# Tuning a nanobody against a HypC/HybG/HupF family chaperone

The target was a bacterial hydrogenase formation chaperone of the HypC/HybG/HupF family: MCLAVPYRIISKDKNKAIADVFGVKKEIDIRIIEDVKIDEYVLVHAGFAIQRVSQEEAKETLELLTELCENVE

The starting binder was a 119-residue nanobody (VHH): QVKLEESGGGLVQAGRSLRLSCAASEHFSNFALIGWFRQAPGKERESVAVIIVETDYISYADSVKGRFTISRDNAKKTLYLQMNSLKPEDTAVYYCAALDEDDPDYFSWGQGTQVTVSS

Backbone model:
């Protein structure tokens, strides 16, 4: 299953943002999406935020990803 | 800085089609991202369709999926937007944009082409 991992926006400066995924911080480019806000979740491809996702969708995806790791038996 | 020139805009009846073109002064391999954005009166500029050049990944705004198709001709240095089943809410100035791989902090923008969809 190929799930896009949602990144949470922690901070931003102009066209760049620092985002968090499972405690790992990464700089991403946010210029494709209109006015990305702190604490919003985005999908990232090739270093670009490409789509905003709702808090609910992000939570579901993160829970699924966590469950897959725990159920590798 | 790359030069981008849009063409193909105009007044069109709802349900009809238009094809936008964007001529670039450089080969597309020089860009990290190329695409189409639009701005309706009183609204902020929004992404319509973009190509991430490295991977050929294409992203469409939800409002245009299934109706608009982005494509490119590398030999002609031309980006296209085929807009089918046009709606009045598609009325906007459409901009071609490119993000230079060597200067990733700034988009280059065309001057824009007006698309007006009448009911």
């Amino acid at each position: 299953m190929c799930l896009a991992v949602p990144y949470r926006i922690i901070s931003k400066d102009k066209n760049k943002a620092i985002a968090d995924v499972f405690g790992v911080k990464k700089e991403i480019d946010i210029r494709i999406i209109e006015d990305v806000k702190i604490d919003e979740y985005v999908l990232v491809h090739a270093g670009f935020a490409i789509q905003r996702v709702s808090q609910e969708e992000a939570k579901e995806t993160l829970e699924l990803l966590t469950e897959l790791c725990e159920n590798v038996e | 800085q790359v030069k981008l020139e849009e063409s193909g805009g105009g007044l069109v009846q709802a349900g009809r089609s238009l094809r936008l073109s964007c001529a670039a002064s450089e080969h597309f391999s020089n860009f990290a991202l190329i695409g189409w954005f639009r701005q309706a009166p009183g609204k902020e500029r929004e992404s319509v369709a973009v190509i991430i050049v490295e991977t050929d990944y294409i992203s469409y705004a939800d409002s245009v999926k299934g109706r608009f198709t982005i494509s490119r001709d590398n030999a002609k240095k031309t980006l296209y937007l085929q807009m089918n089943s046009l709606k009045p809410e598609d009325t906007a100035v459409y901009y071609c944009a490119a993000l230079d791989e060597d200067d990733p902090d700034y988009f280059s923008w065309g001057q824009g082409t007006q698309v007006t969809v009448s009911s």

The site combined two neighbouring parts of the target: a largely nonpolar strand surface carrying H45, F48 and I50, and a loop carrying R31 and I32. The nanobody began with CDR2 against the strands, CDR1 bridging target I32 and F48, and CDR3 reaching target F48 and R31. Residues are numbered sequentially along each chain, without an antibody scheme.

None of these binders was made or assayed; all structures and outcomes were computed.

## Round 1: I52->L and Y57->T

Both replacements fell in CDR2, where I52 rested on target H45 and F48, and Y57 on target H45 and I50. In the prediction, the pair seemed to hurt binding. The variant could not be placed reliably, but threonine was plausibly too short to cover the surface that the tyrosine ring had occupied.

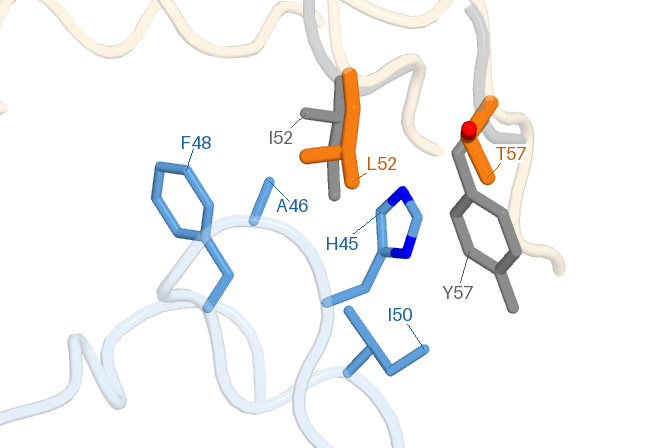
I52->L and Y57->T overlaid on the earlier pose near target H45, F48 and I50, with old side chains gray, new ones orange and target residues blue. The close-ups each come from a single predicted structure, whose polar contacts are dashed; the text goes by what most predictions agree on, which may be fewer bonds.

## Round 2: I52->F, Y57->P and D105->E

The same two strand-facing residues were changed, along with D105 in CDR3, which grazed target K16 and R31. This variant's predicted affinity sank below that of the starting design. Its position on the target was uncertain. Proline removed an aromatic ring and restricted the backbone, so it was a reasonable suspect, though the three effects could not be separated.

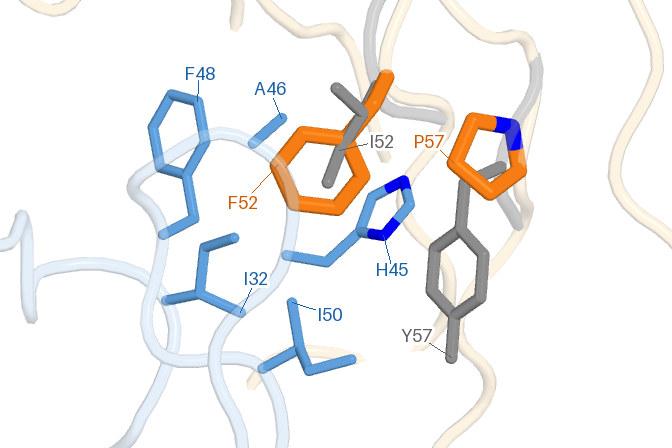
I52->F and Y57->P overlaid on the earlier pose, with target I32, H45, F48 and I50.

## Round 3: Y57->T and Y106->W

Binder Y57 lay against target H45 and I50, whereas Y106 in CDR3 had no lasting contact. With both replaced, the nanobody was predicted to be a poorer binder. No dependable complex emerged. The larger ring in CDR3 apparently could not make up for the one removed from CDR2.

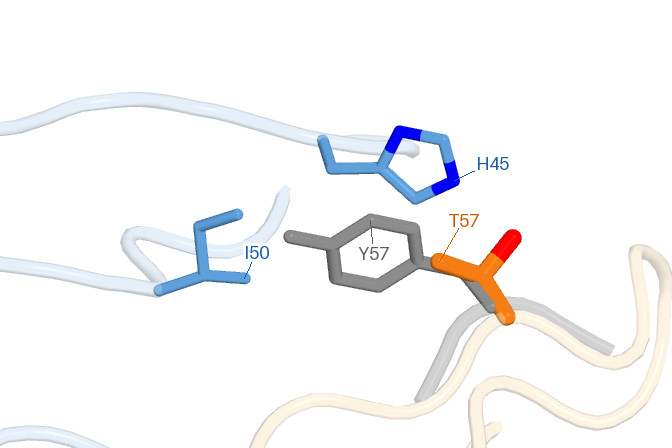
Y57->T superposed on the earlier pose, beside target H45 and I50.

## Round 4: T55->K and Y57->Q

Both original residues met target H45, T55 through a hydrogen bond and Y57 through packing that extended to target I50. What the replacements did to modelled binding was weaken it. The geometry remained unresolved, but a long, cationic lysine may have been a poor partner for the histidine, and glutamine offered less nonpolar surface than tyrosine.

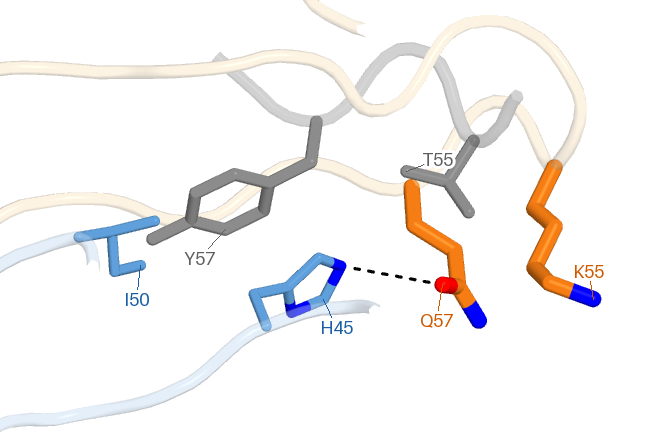
T55->K and Y57->Q near target H45 and I50.

## Round 5: Y57->L and F107->Q

This round replaced two binder rings, Y57 over target H45 and I50, and F107 against target R31. Computed affinity decreased relative to the starting design. There was no trustworthy pose to inspect, although losing flat packing surfaces at both the strands and the loop would be a plausible cause.

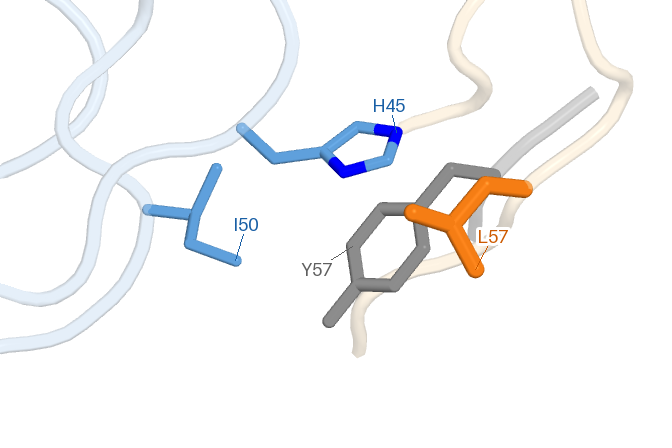
Y57->L laid onto the earlier pose, with target H45 and I50.

## Round 6: L33->S and I52->Q

In CDR1, L33 touched target I32 and F48, while binder I52 touched target H45 and F48. The two polar replacements appeared to harm predicted binding. The nanobody found no well-defined position, perhaps because the phenyl ring of target F48 had lost two hydrophobic neighbours at once.

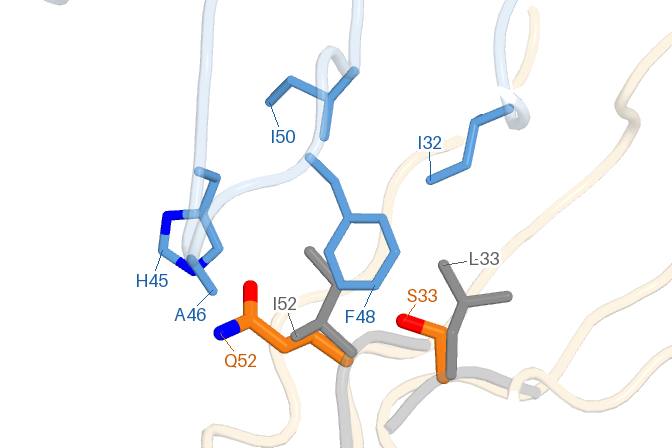
L33->S and I52->Q overlaid on the earlier pose, around target I32, H45, F48 and I50.

## Round 7: L33->Y and D105->H

Binder L33, against target I32 and F48, became an aromatic residue, and D105, at the fringe of target K16 and R31, lost its negative charge. The result was expected to bind less well than the starting design. Its contacts could not be assigned with confidence. Tyrosine may have been too bulky, or the acid may have been useful near two basic side chains.

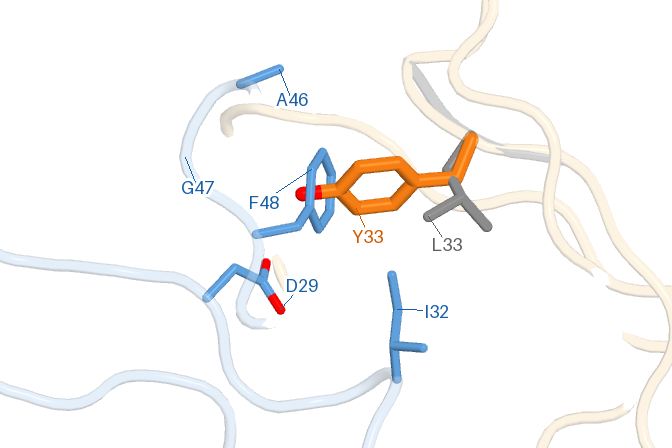
L33->Y superposed on the earlier pose, among target D29, I32, A46 and F48.

## Round 8: Y57->A and Y106->W

Binder Y57, which covered target H45 and I50, was cut back to a methyl group, and Y106, without a steady partner, was enlarged. The computed effect was weaker binding. No pose was convincing, but the result echoed round 3 and again suggested that position 57 needed its ring.

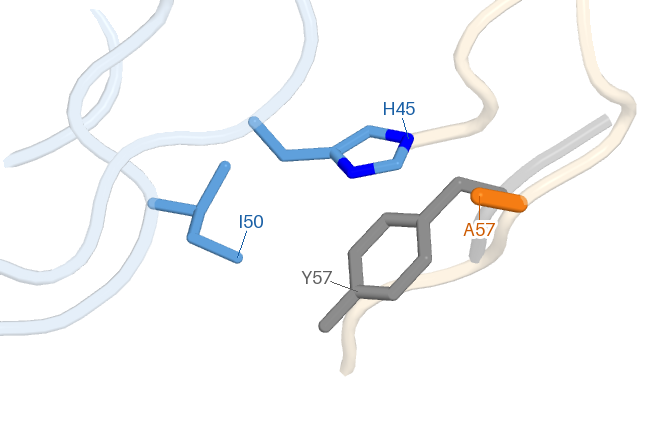
Y57->A laid onto the earlier pose, next to target H45 and I50.

## Round 9: I52->F and T55->D

Binder I52 sat on target H45 and F48, and T55 hydrogen-bonded to that histidine. With the two replacements, predicted affinity increased, and this became the best design so far.

F52 kept the isoleucine's partners and also reached target I32, A46 and I50, while D55 preserved the hydrogen bond. The ring probably covered the nonpolar surface more fully, and a carboxylate is a good acceptor for a histidine NH, so either could have contributed. F52 had also appeared in round 2, where its companions may have masked a benefit.

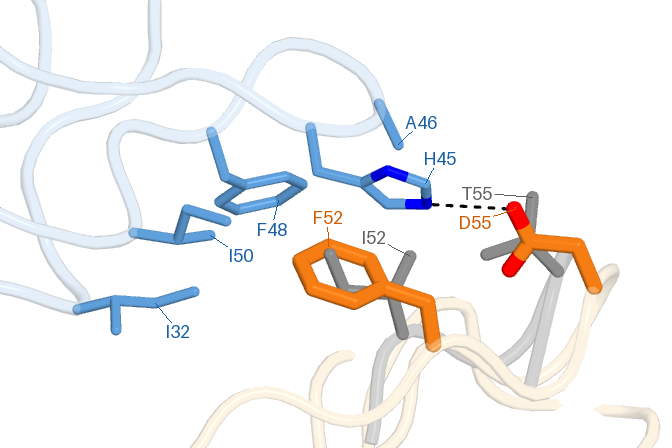
I52->F and T55->D with target I32, H45, A46, F48 and I50.

## Round 10: L33->I and D55->P

In the design carrying F52 and D55, binder L33 leaned on target I32 and D55 bonded to target H45. These replacements seemed to hurt modelled binding badly. No reliable arrangement was found. Proline's side chain could not supply the hydrogen bond and may have distorted CDR2, though the branching of isoleucine could also have mattered.

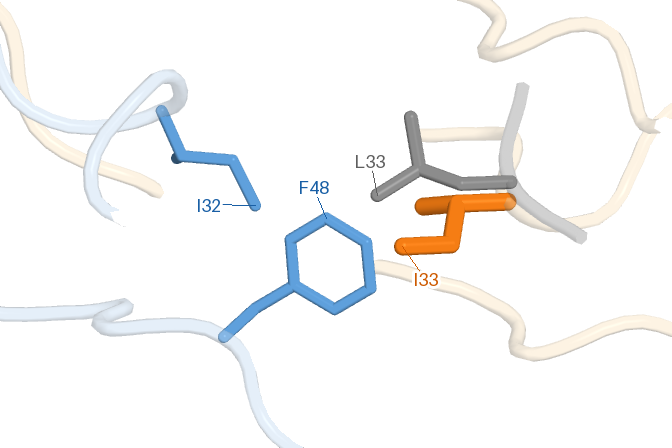
L33->I beside target I32 and F48.

## Round 11: A32->I and Y57->F

Binder A32 in CDR1 made no consistent contact, and Y57 still lay on target H45 and I50. The variant's predicted affinity rose above that of the best design so far, and both replacements were carried forward.

The binder's new I32 reached target F48, and F57 retained both of the tyrosine's partners. The hydroxyl thus looked dispensable. Added hydrophobic contact from CDR1 was a plausible source of the gain, but neither change was tried alone.

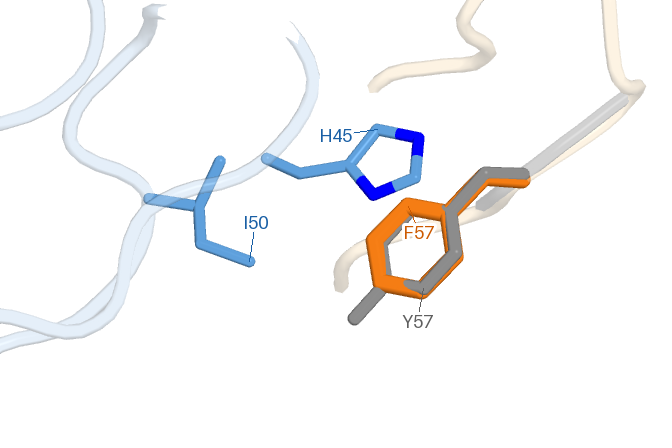
Y57->F against target H45 and I50.

## Round 12: D100->P, P104->E and F107->P

All three lay in CDR3. D100 had no stable contact, P104 made a backbone hydrogen bond to target R31, and F107 packed against the same arginine. The prediction was for a better binder, and this became the best design so far.

The nanobody shifted on the target. P100 now made a backbone hydrogen bond to target R31, P107 touched target R31 and I32, and E104 only brushed target N15. In the framework, F37 met target I32, while E44 and R45 formed salt bridges with target R52 and E34, respectively. Binder E44 also escaped an unfavourable approach to target E34. In exchange, binder L33 lost contact with target F48, and S47 lost a hydrogen bond to the backbone of target I32. The new prolines may have shaped CDR3 for a pose with better charge pairing, although no single replacement could be credited.

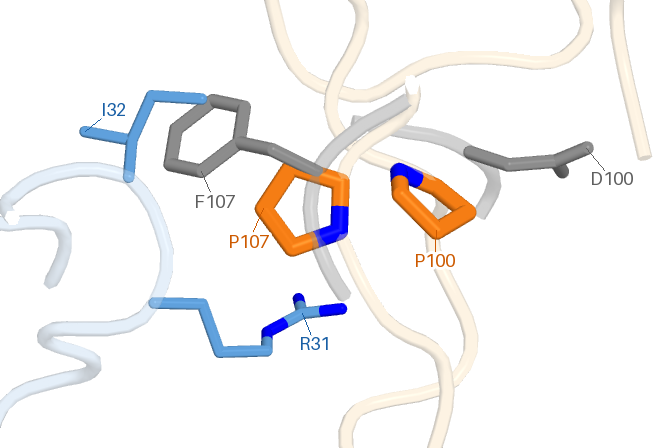
D100->P and F107->P near target R31 and I32, with the old binder laid onto the new pose.

## Round 13: F52->G, D55->H and L99->H

In the shifted pose, binder F52 covered target H45, F48 and I50, D55 bonded to target H45, and L99 nestled against target R31, I32 and F48. What these replacements did to predicted binding was weaken it severely. The complex became ill-defined, probably because removing one hydrophobic side chain and making another polar undermined the centre of the interface.

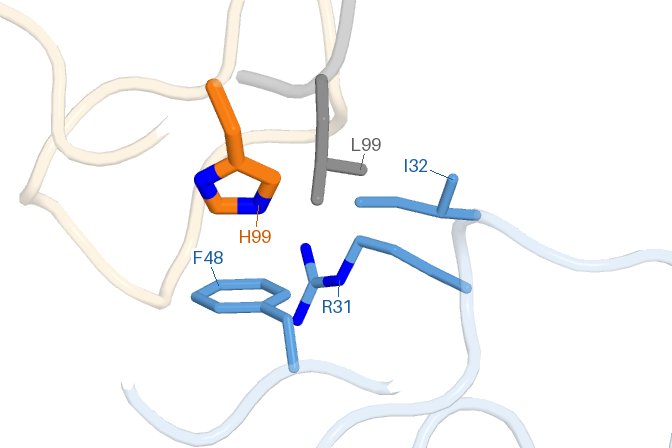
L99->H among target R31, I32 and F48.

## Round 14: F57->L and D102->S

Binder F57 contacted target L3, A4 and H45, and D102 made a backbone hydrogen bond to target R31. Computed affinity decreased sharply relative to the best design so far.

L57 reached only the histidine, and S102 held no steady contact. Leucine apparently could not span the same surface as a ring, consistent with round 5. Serine may have loosened the CDR3 conformation that supported the backbone bond.

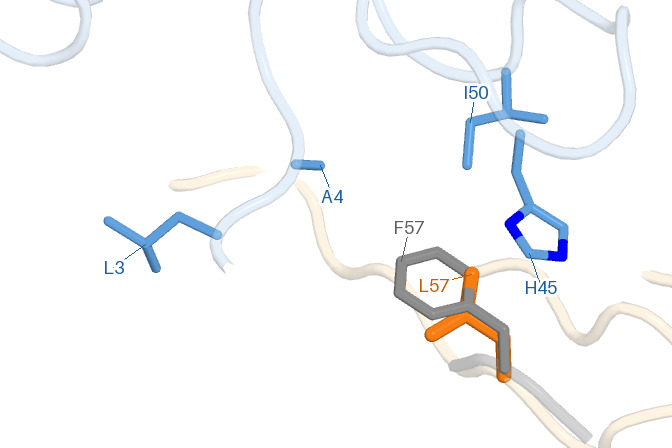
F57->L with target L3, A4, H45 and I50.

## Round 15: I32->D and D55->E

The binder's I32 rested on target F48, and D55 was hydrogen-bonded to target H45. This pair appeared to do major damage to predicted binding.

The new contacts did not readily explain it: D32 still touched target F48 and added a salt bridge to target R31, and E55 kept the hydrogen bond. Elsewhere, however, binder S47 lost its hold on target I50 and Q51, and V50 came away from target I50. Desolvating a charge beside a phenyl ring may have been costly, or the longer glutamate may have displaced CDR2.

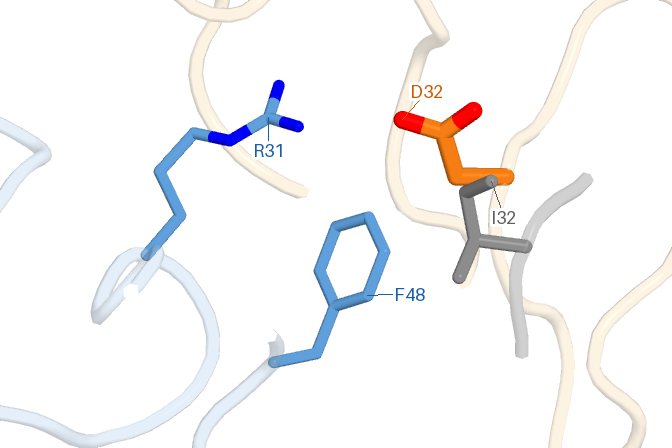
Binder I32->D beside target R31 and F48.

## Round 16: D55->S and L99->I

Binder D55 supplied the bond to target H45, while L99 packed among target R31, I32 and F48. The variant was predicted to be a much poorer binder than the best design so far.

S55 scarcely reached the histidine, whereas I99 kept the leucine's partners. Binder L33 and S47 lost their packing on target I32 and Q51, and the salt bridge from R45 to target E34 gave way to a backbone hydrogen bond. F52 did gain target A46. Serine was probably too short, though isoleucine's different shape may also have unsettled the interface.

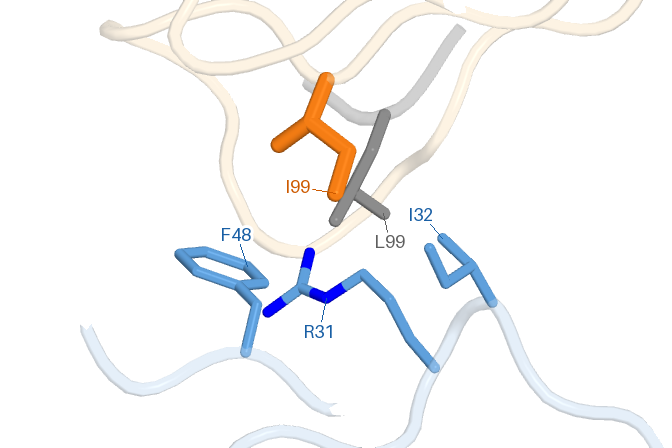
L99->I with target R31, I32 and F48.

## Round 17: I32->F, A97->F and P100->Y

Aromatic residues replaced binder I32, which touched target F48, A97, which skimmed target I32, and P100, with its backbone bond to target R31. Their modelled effect was to weaken binding greatly.

F32 still met target F48, but neither F97 nor Y100 found a stable partner. Binder L99 lost target I32, S47 lost target Q51, and D103 lost its backbone bond to target N15. New contacts with target E34 and A46 evidently did not compensate. The added bulk may have pushed CDR3 out of shape.

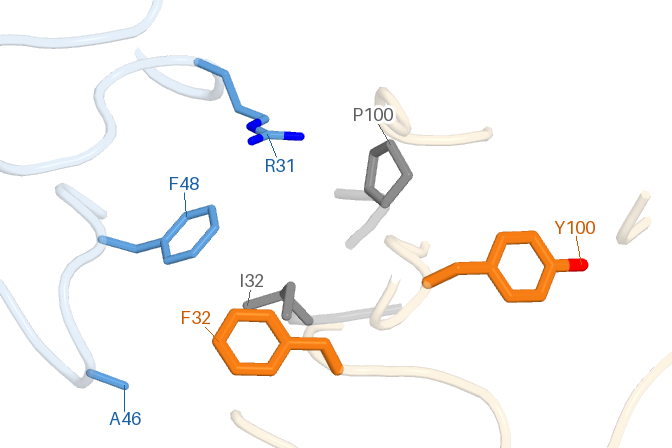
Binder I32->F and P100->Y near target R31, A46 and F48.

## The final design

The best design overall came from round 12: QVKLEESGGGLVQAGRSLRLSCAASEHFSNFILIGWFRQAPGKERESVAVIFVEDDFISYADSVKGRFTISRDNAKKTLYLQMNSLKPEDTAVYYCAALPEDDEDYPSWGQGTQVTVSS

It carried A32->I, I52->F, T55->D, Y57->F, D100->P, P104->E and F107->P. It was predicted to bind far better than the starting nanobody, with moderate confidence in the modelled interface.

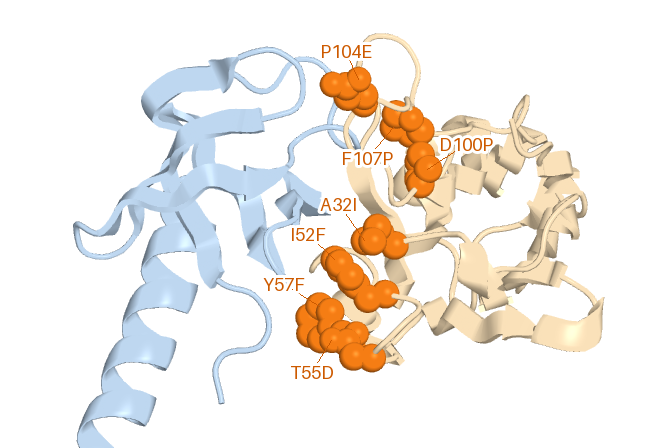
The final complex, with the target pale blue, the binder pale orange and side chains that differ from the start as orange spheres.

## What this target wants from a binder

The predictions favoured hydrophobic cover over the target's strands: phenylalanine at binder position 52 against target H45, F48 and I50, another at 57 reaching target L3, A4 and H45, and aliphatic residues at 32, 33 and 99 around target F48 and I32. Alongside these, they favoured a short hydrogen-bonding partner for target H45, with aspartate at binder position 55 in the best design.

At the target's R31 loop, the preferred CDR3 had prolines at 100 and 107 and backbone hydrogen bonds from 100, 102 and 105. Complementary charges completed the interface, with binder E44, R45 and D103 paired to target R52, E34 and K16.

The predictions disfavoured designs that lost the ring at binder position 57, put polar residues at 32, 33, 52 or 99, replaced D55, or crowded 97 and 100 with aromatics. Because every round changed several residues, these preferences are firmer for the combinations than for any single replacement.